Designing a minibinder against a HAD-IA family hydrolase

The target is a HAD-IA family hydrolase from Bacillaceae, possibly a single domain of it.

Target sequence: MNILWDFDGTLVDSYRLFVKLFKEVLQDDATEEEIFRHLKISFTHAFEYYGFSEELKEKFRYLEDELEPSEFIPFEDLEKVLELADQNFIVTHNSRKVVTDVLDHHGLKGQFTKIIGYEDEFPRKPDPSAYKHILKEYSIDVVVGDRELDLIPAKELGIATCSFQNDLIEGMDYYVHTYQELYDILKAKLRM

The site is a helical surface made up of the target's E54, E55, E58, K59, R61, Y62, L63, D65 and E66, along with E24 and K97.

The binder has 64 residues and starts as: NPEIELEYYRLLRALRRELKRAADAGGDRERIREMRRAKRRLAKEGPNEEAIAELRRLIAEVRQ

This is the structural model for those sequences.
Amino acid sequence: MNILWDFDGTLVDSYRLFVKLFKEVLQDDATEEEIFRHLKISFTHAFEYYGFSEELKEKFRYLEDELEPSEFIPFEDLEKVLELADQNFIVTHNSRKVVTDVLDHHGLKGQFTKIIGYEDEFPRKPDPSAYKHILKEYSIDVVVGDRELDLIPAKELGIATCSFQNDLIEGMDYYVHTYQELYDILKAKLRM
Amino acid sequence: NPEIELEYYRLLRALRRELKRAADAGGDRERIREMRRAKRRLAKEGPNEEAIAELRRLIAEVRQ
């Protein structure tokens, strides 16, 4: 069984960090809950919605760059699911270098066969190009993501979909809130 | 001044990348530490012309 993962909000609970930084830069009455909702659509959407100037976007990116690998906390029970898979892949809008540093910090780097990030210059999700690149060499049995843009390309390619902590995405094969739930689903499939 | 603020944050991000590149390439560890300290001081100052000038000097030095 081979699994393709998003990174932020799927492998690591990074939106908690992003919301705090976004609120710090915005200096507005908006609540963290409101900001989170807009960030979960996309960063581009959130910047536009709150009317971020180019200097404010650059300040946010600076603050994001200053985050340490230790601040990106993996979700509970994630490692159990990674160990069920023969191969694990990452496709993210984040920096491949940042992702690699975070995984190294947590001792998880060896669990992943291929990591595609911003530096690899594929068209951004929901464009399927990065997924198709992996499919040239490997099969993918399930895609796990926290946003619709992660899962639409998988659905278009006929790959099983798992929405992580997002019940608002329609038409996915699995919806889980914990990795214990995903572990149980995948383990049952392997017995069949 | 939005132009100064934008340039200031662009230079902070650029200097971070250059120092990381130099460290990964096995550059002078003590000099890199000194420049990282300087970057942190300049980040606390906030946007201003003097900070921009100093950030540009540090970037030019790292690239040599």

The model cannot place this design on the target with confidence. All structures and outcomes here are computed, and none has been confirmed by experiment. Each step makes swaps in the binder and is judged against the running best.

Problem: What follows from E to K at position 5, R to K at position 13, K to E at position 20 and D to P at position 24?

Solution: Predicted affinity is lower, so the starting design stays. All these swaps lie in the binder's first helix. Neither design docks reliably, leaving no contacts to explain the difference.

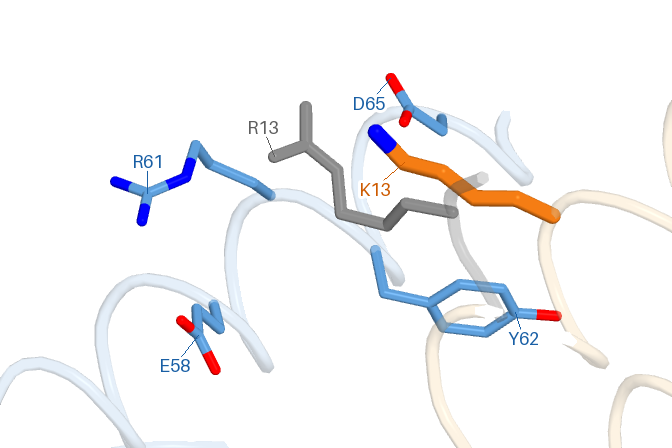
R to K at position 13, old side chain gray and new orange, with the target's E58, R61, Y62 and D65 in blue. Each close-up shows one of several predicted models, with close polar atoms joined by dashes; the description keeps to bonds found in a majority of the models.

Problem: What does R to H at position 16 do?

Solution: It is predicted to strengthen binding greatly and gives the new running best. The binder now docks in a defined way. H16, in the first helix, rests against the target's D65 and hydrogen bonds to that residue's backbone and to E66. Compact histidine may fit these partners better than long, flexible arginine, despite arginine's complementary charge.

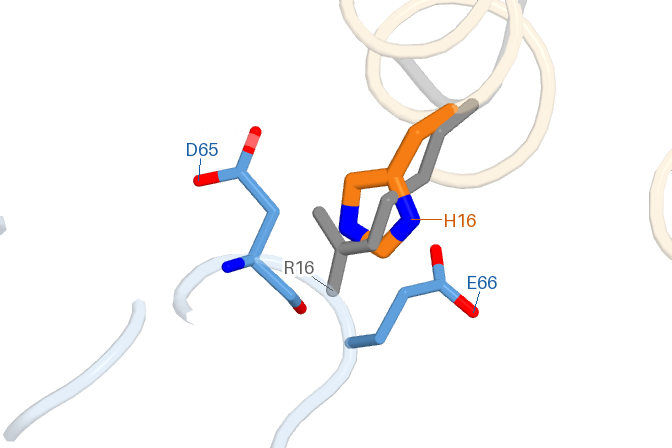
R to H at position 16, with the target's D65 and E66.

Problem: How about R to E at position 13, K to R at position 20 and A to E at position 43?

Solution: This design is far less likely to bind, by the model, and is dropped. R13 formed salt bridges with the target's E58 and D65, K20 paired with its D101, and A43, in the second helix, touched its Y62. Docking is now uncertain, plausibly because glutamate at 13 faces acids, though the other swaps may contribute.

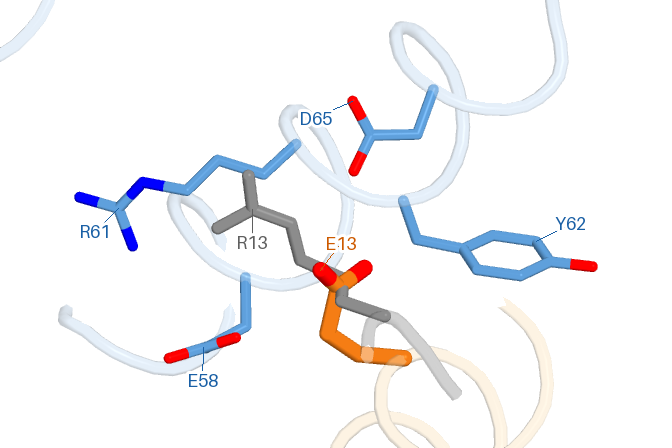
R to E at position 13, with the target's E58, R61, Y62 and D65.

Problem: What comes of E to L at position 5, Y to V at position 9 and R to W at position 10?

Solution: The step is computed to be very unfavorable and is not kept. In the first helix, E5 lay against the target's E55, R10 against E58, and Y9 across E58, K59 and Y62. The variant has no dependable placement. Valine probably cannot cover what the tyrosine ring did, but its effect is not isolated.

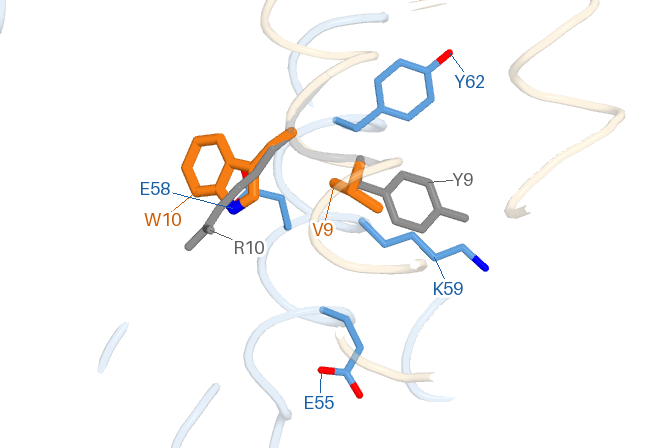
R to W at position 10 and Y to V at position 9, overlaid on the earlier pose, with the target's E55, E58, K59 and Y62.

Problem: And L to D at position 6, Y to W at position 9 and L to M at position 12?

Solution: Predicted affinity is much lower, and the running best stands. The first helix's L6 nestled against the target's E54, E55 and E58, while Y9 and L12 met its Y62. The model no longer settles on an arrangement. Repulsion between the new aspartate and those glutamates is one possible cause.

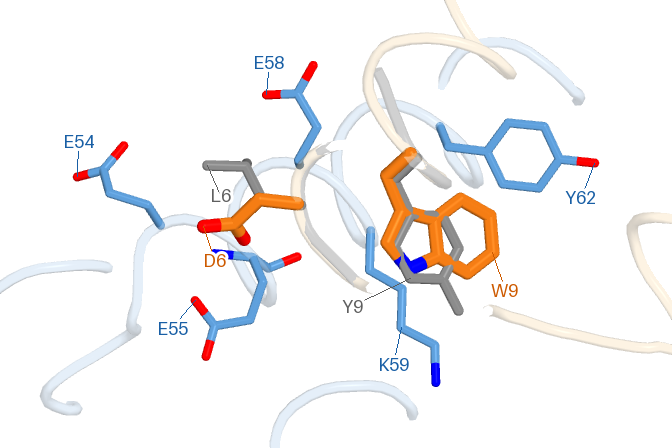
Y to W at position 9 and L to D at position 6, overlaid on the earlier pose, with the target's E54, E55, E58, K59 and Y62.

Problem: What happens with R to Q at position 10, R to K at position 13, K to M at position 20 and D to A at position 24?

Solution: Together they are predicted to weaken binding sharply and are discarded. Docking becomes unreliable. Methionine and alanine cannot make the salt bridges that joined K20 to the target's D101 and D24 to its K97. Lysine at 13 keeps the charge but may bridge the target's acids less well than arginine's broad tip.

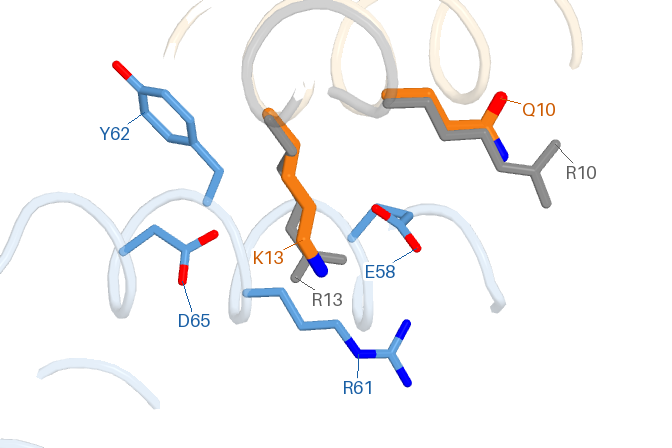
R to K at position 13 and R to Q at position 10, with the target's E58, R61, Y62 and D65.

Problem: How do R to Y at position 10, K to F at position 20 and A to Y at position 43 fare?

Solution: They are computed to be unfavorable, so none carries forward. Y10 only grazes the target's E58, where R10 sat snugly. F20 still touches the target's K97 but loses the salt bridge to D101. Y43 reaches the target's L63 as well as Y62, while the binder's Y9 loses touch with Y62. The losses seem to outweigh the added packing.

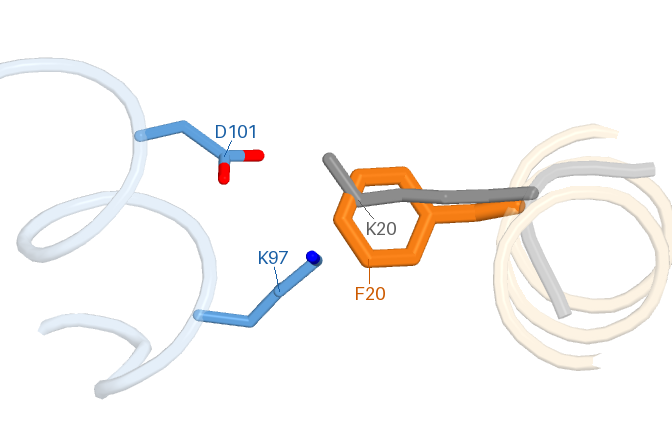
K to F at position 20, with the target's K97 and D101.

Problem: What does R to W at position 13 do alone?

Solution: The binder becomes far less likely to bind, by the model, so arginine stays. R13 lay along the target's E58, R61 and Y62 and paired with E58 and D65, despite the like charge of R61 nearby. With tryptophan no clear docking emerges, suggesting that a bulky neutral ring cannot replace those salt bridges.

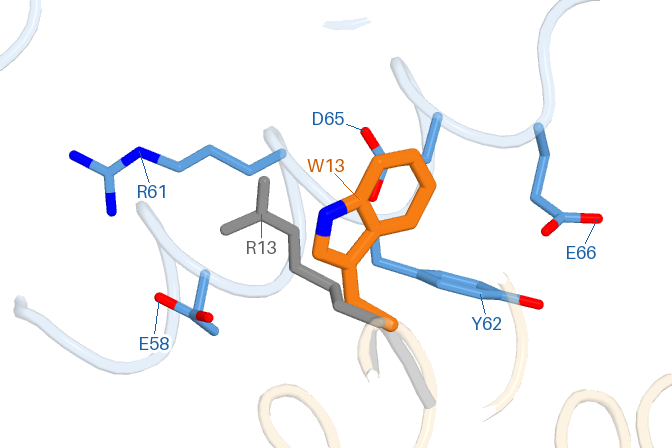
R to W at position 13, overlaid on the earlier pose, with the target's E58, R61, Y62, D65 and E66.

Problem: What about M to F at position 35, K to G at position 39 and A to Y at position 43?

Solution: Predicted affinity is higher, and these second-helix swaps join the running best. Where alanine touched only the target's Y62, tyrosine spreads over K59, Y62 and L63. That coverage may offset losing K39's salt bridge to the target's E66 and Y9's contact with its Y62. Position 35 has no lasting target contact either way, and no single swap can be credited.

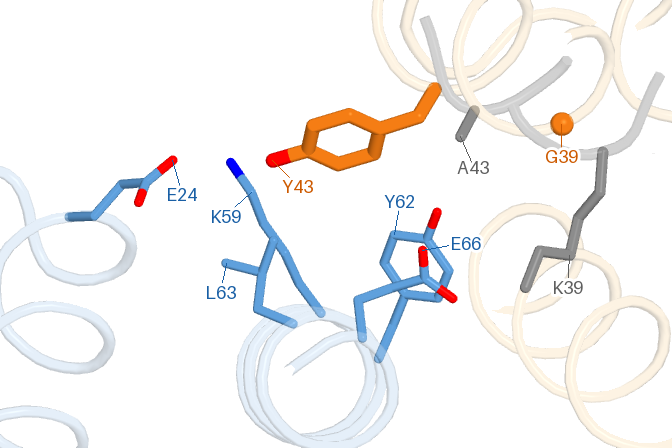
A to Y at position 43 and K to G at position 39, with the target's E24, K59, Y62, L63 and E66.

Problem: What results from E to L at position 5, L to H at position 6, Y to W at position 9 and D to S at position 24?

Solution: The combination is computed to be strongly unfavorable and is set aside. Its placement is uncertain. Histidine and tryptophan may disturb the fit that L6 and Y9 had around the target's E58, and serine cannot keep D24's salt bridge to the target's K97.

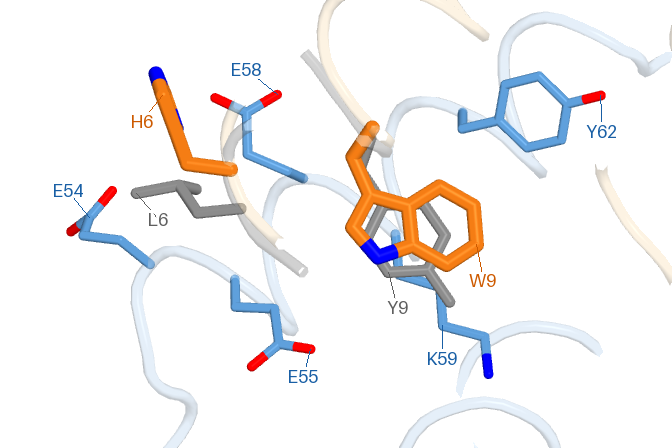
Y to W at position 9 and L to H at position 6, with the target's E54, E55, E58, K59 and Y62.

Problem: What is the effect of Y to H at position 43?

Solution: This swap is predicted to weaken binding greatly, so tyrosine remains. Y43 covered the target's K59, Y62 and L63, whereas the histidine variant finds no reliable position. A smaller, more polar ring probably suits this largely nonpolar patch poorly. Size alone cannot explain it, since earlier designs docked with alanine here.

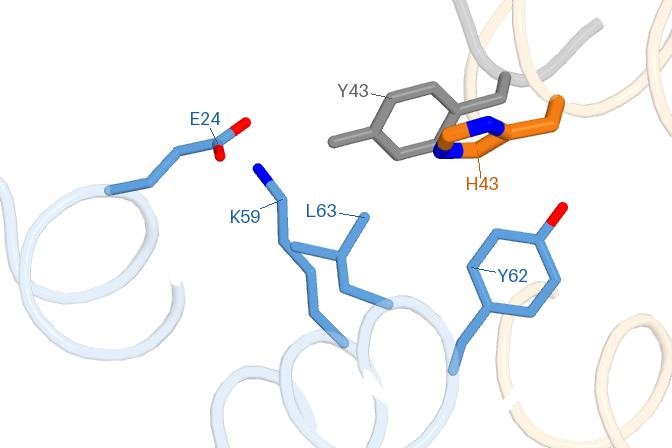
Y to H at position 43, with the target's E24, K59, Y62 and L63.

Problem: Where do R to Q at position 10, D to N at position 24 and Y to W at position 43 lead?

Solution: Predicted affinity is far lower, leaving the running best unchanged. The model loses confidence in the docking. The amides remove charges that faced the target's E58 and K97, and tryptophan may be too bulky for tyrosine's place. This step cannot separate those effects.

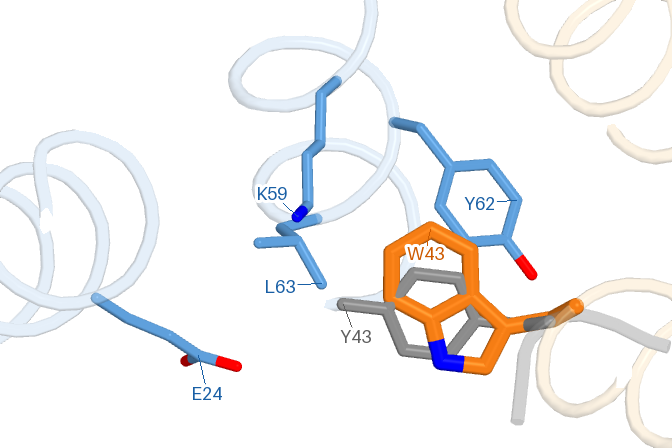
Y to W at position 43, with the target's E24, K59, Y62 and L63.

Problem: How about E to R at position 5, R to K at position 10 and K to T at position 20?

Solution: This design is more likely to bind, by the model, and becomes the running best. E5 put a negative charge beside the target's E55, whereas R5 forms a salt bridge with it. K10 preserves the contact with the target's E58. T20 gives up the bridge to the target's D101 and only brushes K97, but removes a like charge beside it. Better charge matching is a plausible shared explanation.

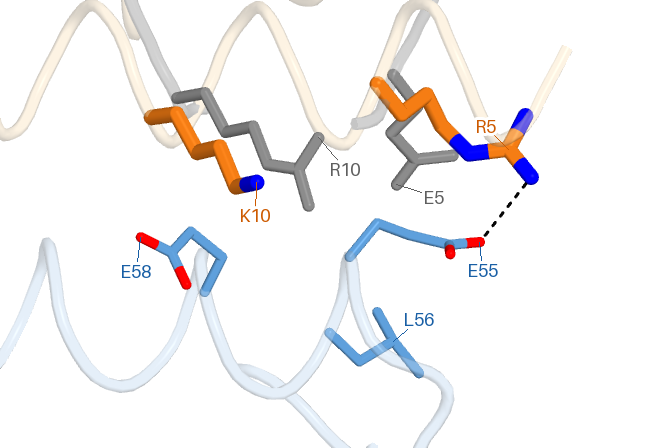
E to R at position 5 and R to K at position 10, with the target's E55, L56 and E58.

Problem: What follows from I to L at position 4, L to V at position 19, A to L at position 38 and I to L at position 52?

Solution: The step is computed to be favorable, and all its swaps are kept. Spread across the binder's three helices, these positions make no persistent target contact before or after, so contacts do not explain the gain. Altered packing within the binder is one possibility.

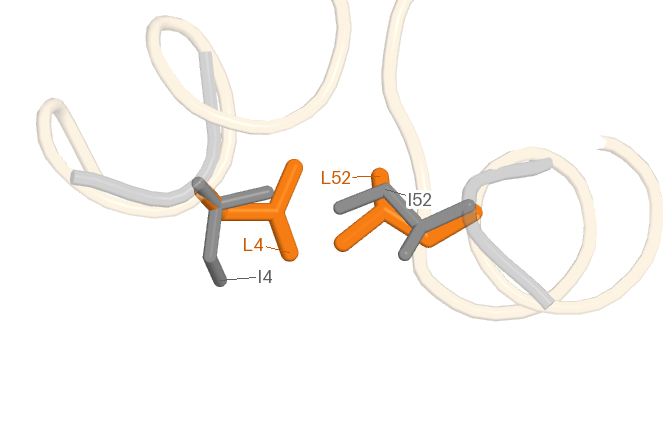
I to L at positions 4 and 52, with no target residue near enough to draw.

Problem: What comes of R to E at position 5, R to H at position 13 and Y to S at position 43?

Solution: They are predicted to weaken binding severely and are not adopted. No dependable docking remains. Likely contributors are the return of an acid beside the target's E55, the loss of arginine's reach to E58 and D65, and the removal of the ring covering K59, Y62 and L63.

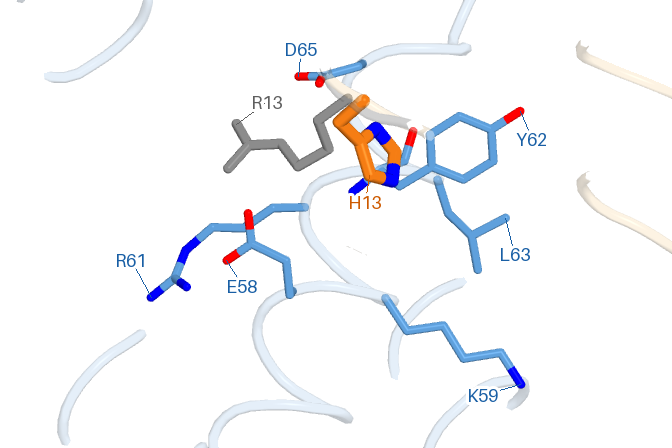
R to H at position 13, overlaid on the earlier pose, with the target's E58, K59, R61, Y62, L63 and D65.

The overall best design carries L4, R5, K10, H16, V19, T20, F35, L38, G39, Y43 and L52. Its interface is modelled with confidence, and its predicted affinity is far higher than the starting design's.

Final sequence: NPELRLEYYKLLRALHREVTRAADAGGDRERIREFRRLGRRLYKEGPNEEALAELRRLIAEVRQ

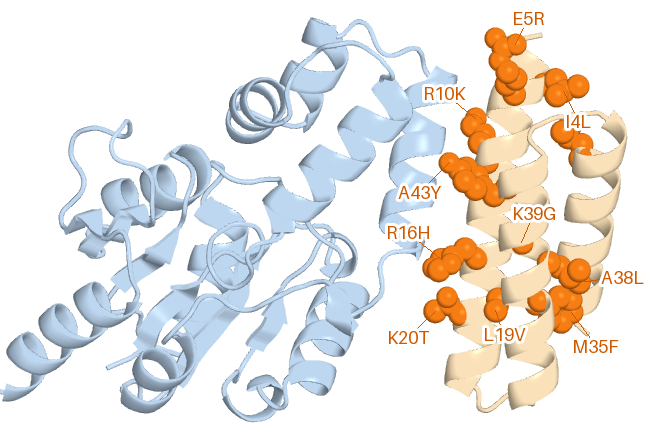
The whole final complex, target pale blue and binder pale orange, with side chains changed from the start as orange spheres.

The predictions favor a first helix that meets the target's acids with positive charges and hydrogen bonds. Single swaps give the clearest support for histidine at 16, facing the target's D65 and E66, and arginine at 13, bridging E58 and D65. On the second helix they favor tyrosine at 43, over the target's K59, Y62 and L63.

Evidence from grouped swaps is less direct. It supports arginine at 5 for the target's E55, a positive side chain at 10 near E58, and aspartate at 24 for K97, with leucines at 6 and 12 and tyrosine at 9 providing packing. The predictions argue against acids facing the target's glutamates, against replacing R13, and against histidine at 43. Tryptophan also looks risky, since every design with it at 9, 10, 13 or 43 has much lower predicted affinity.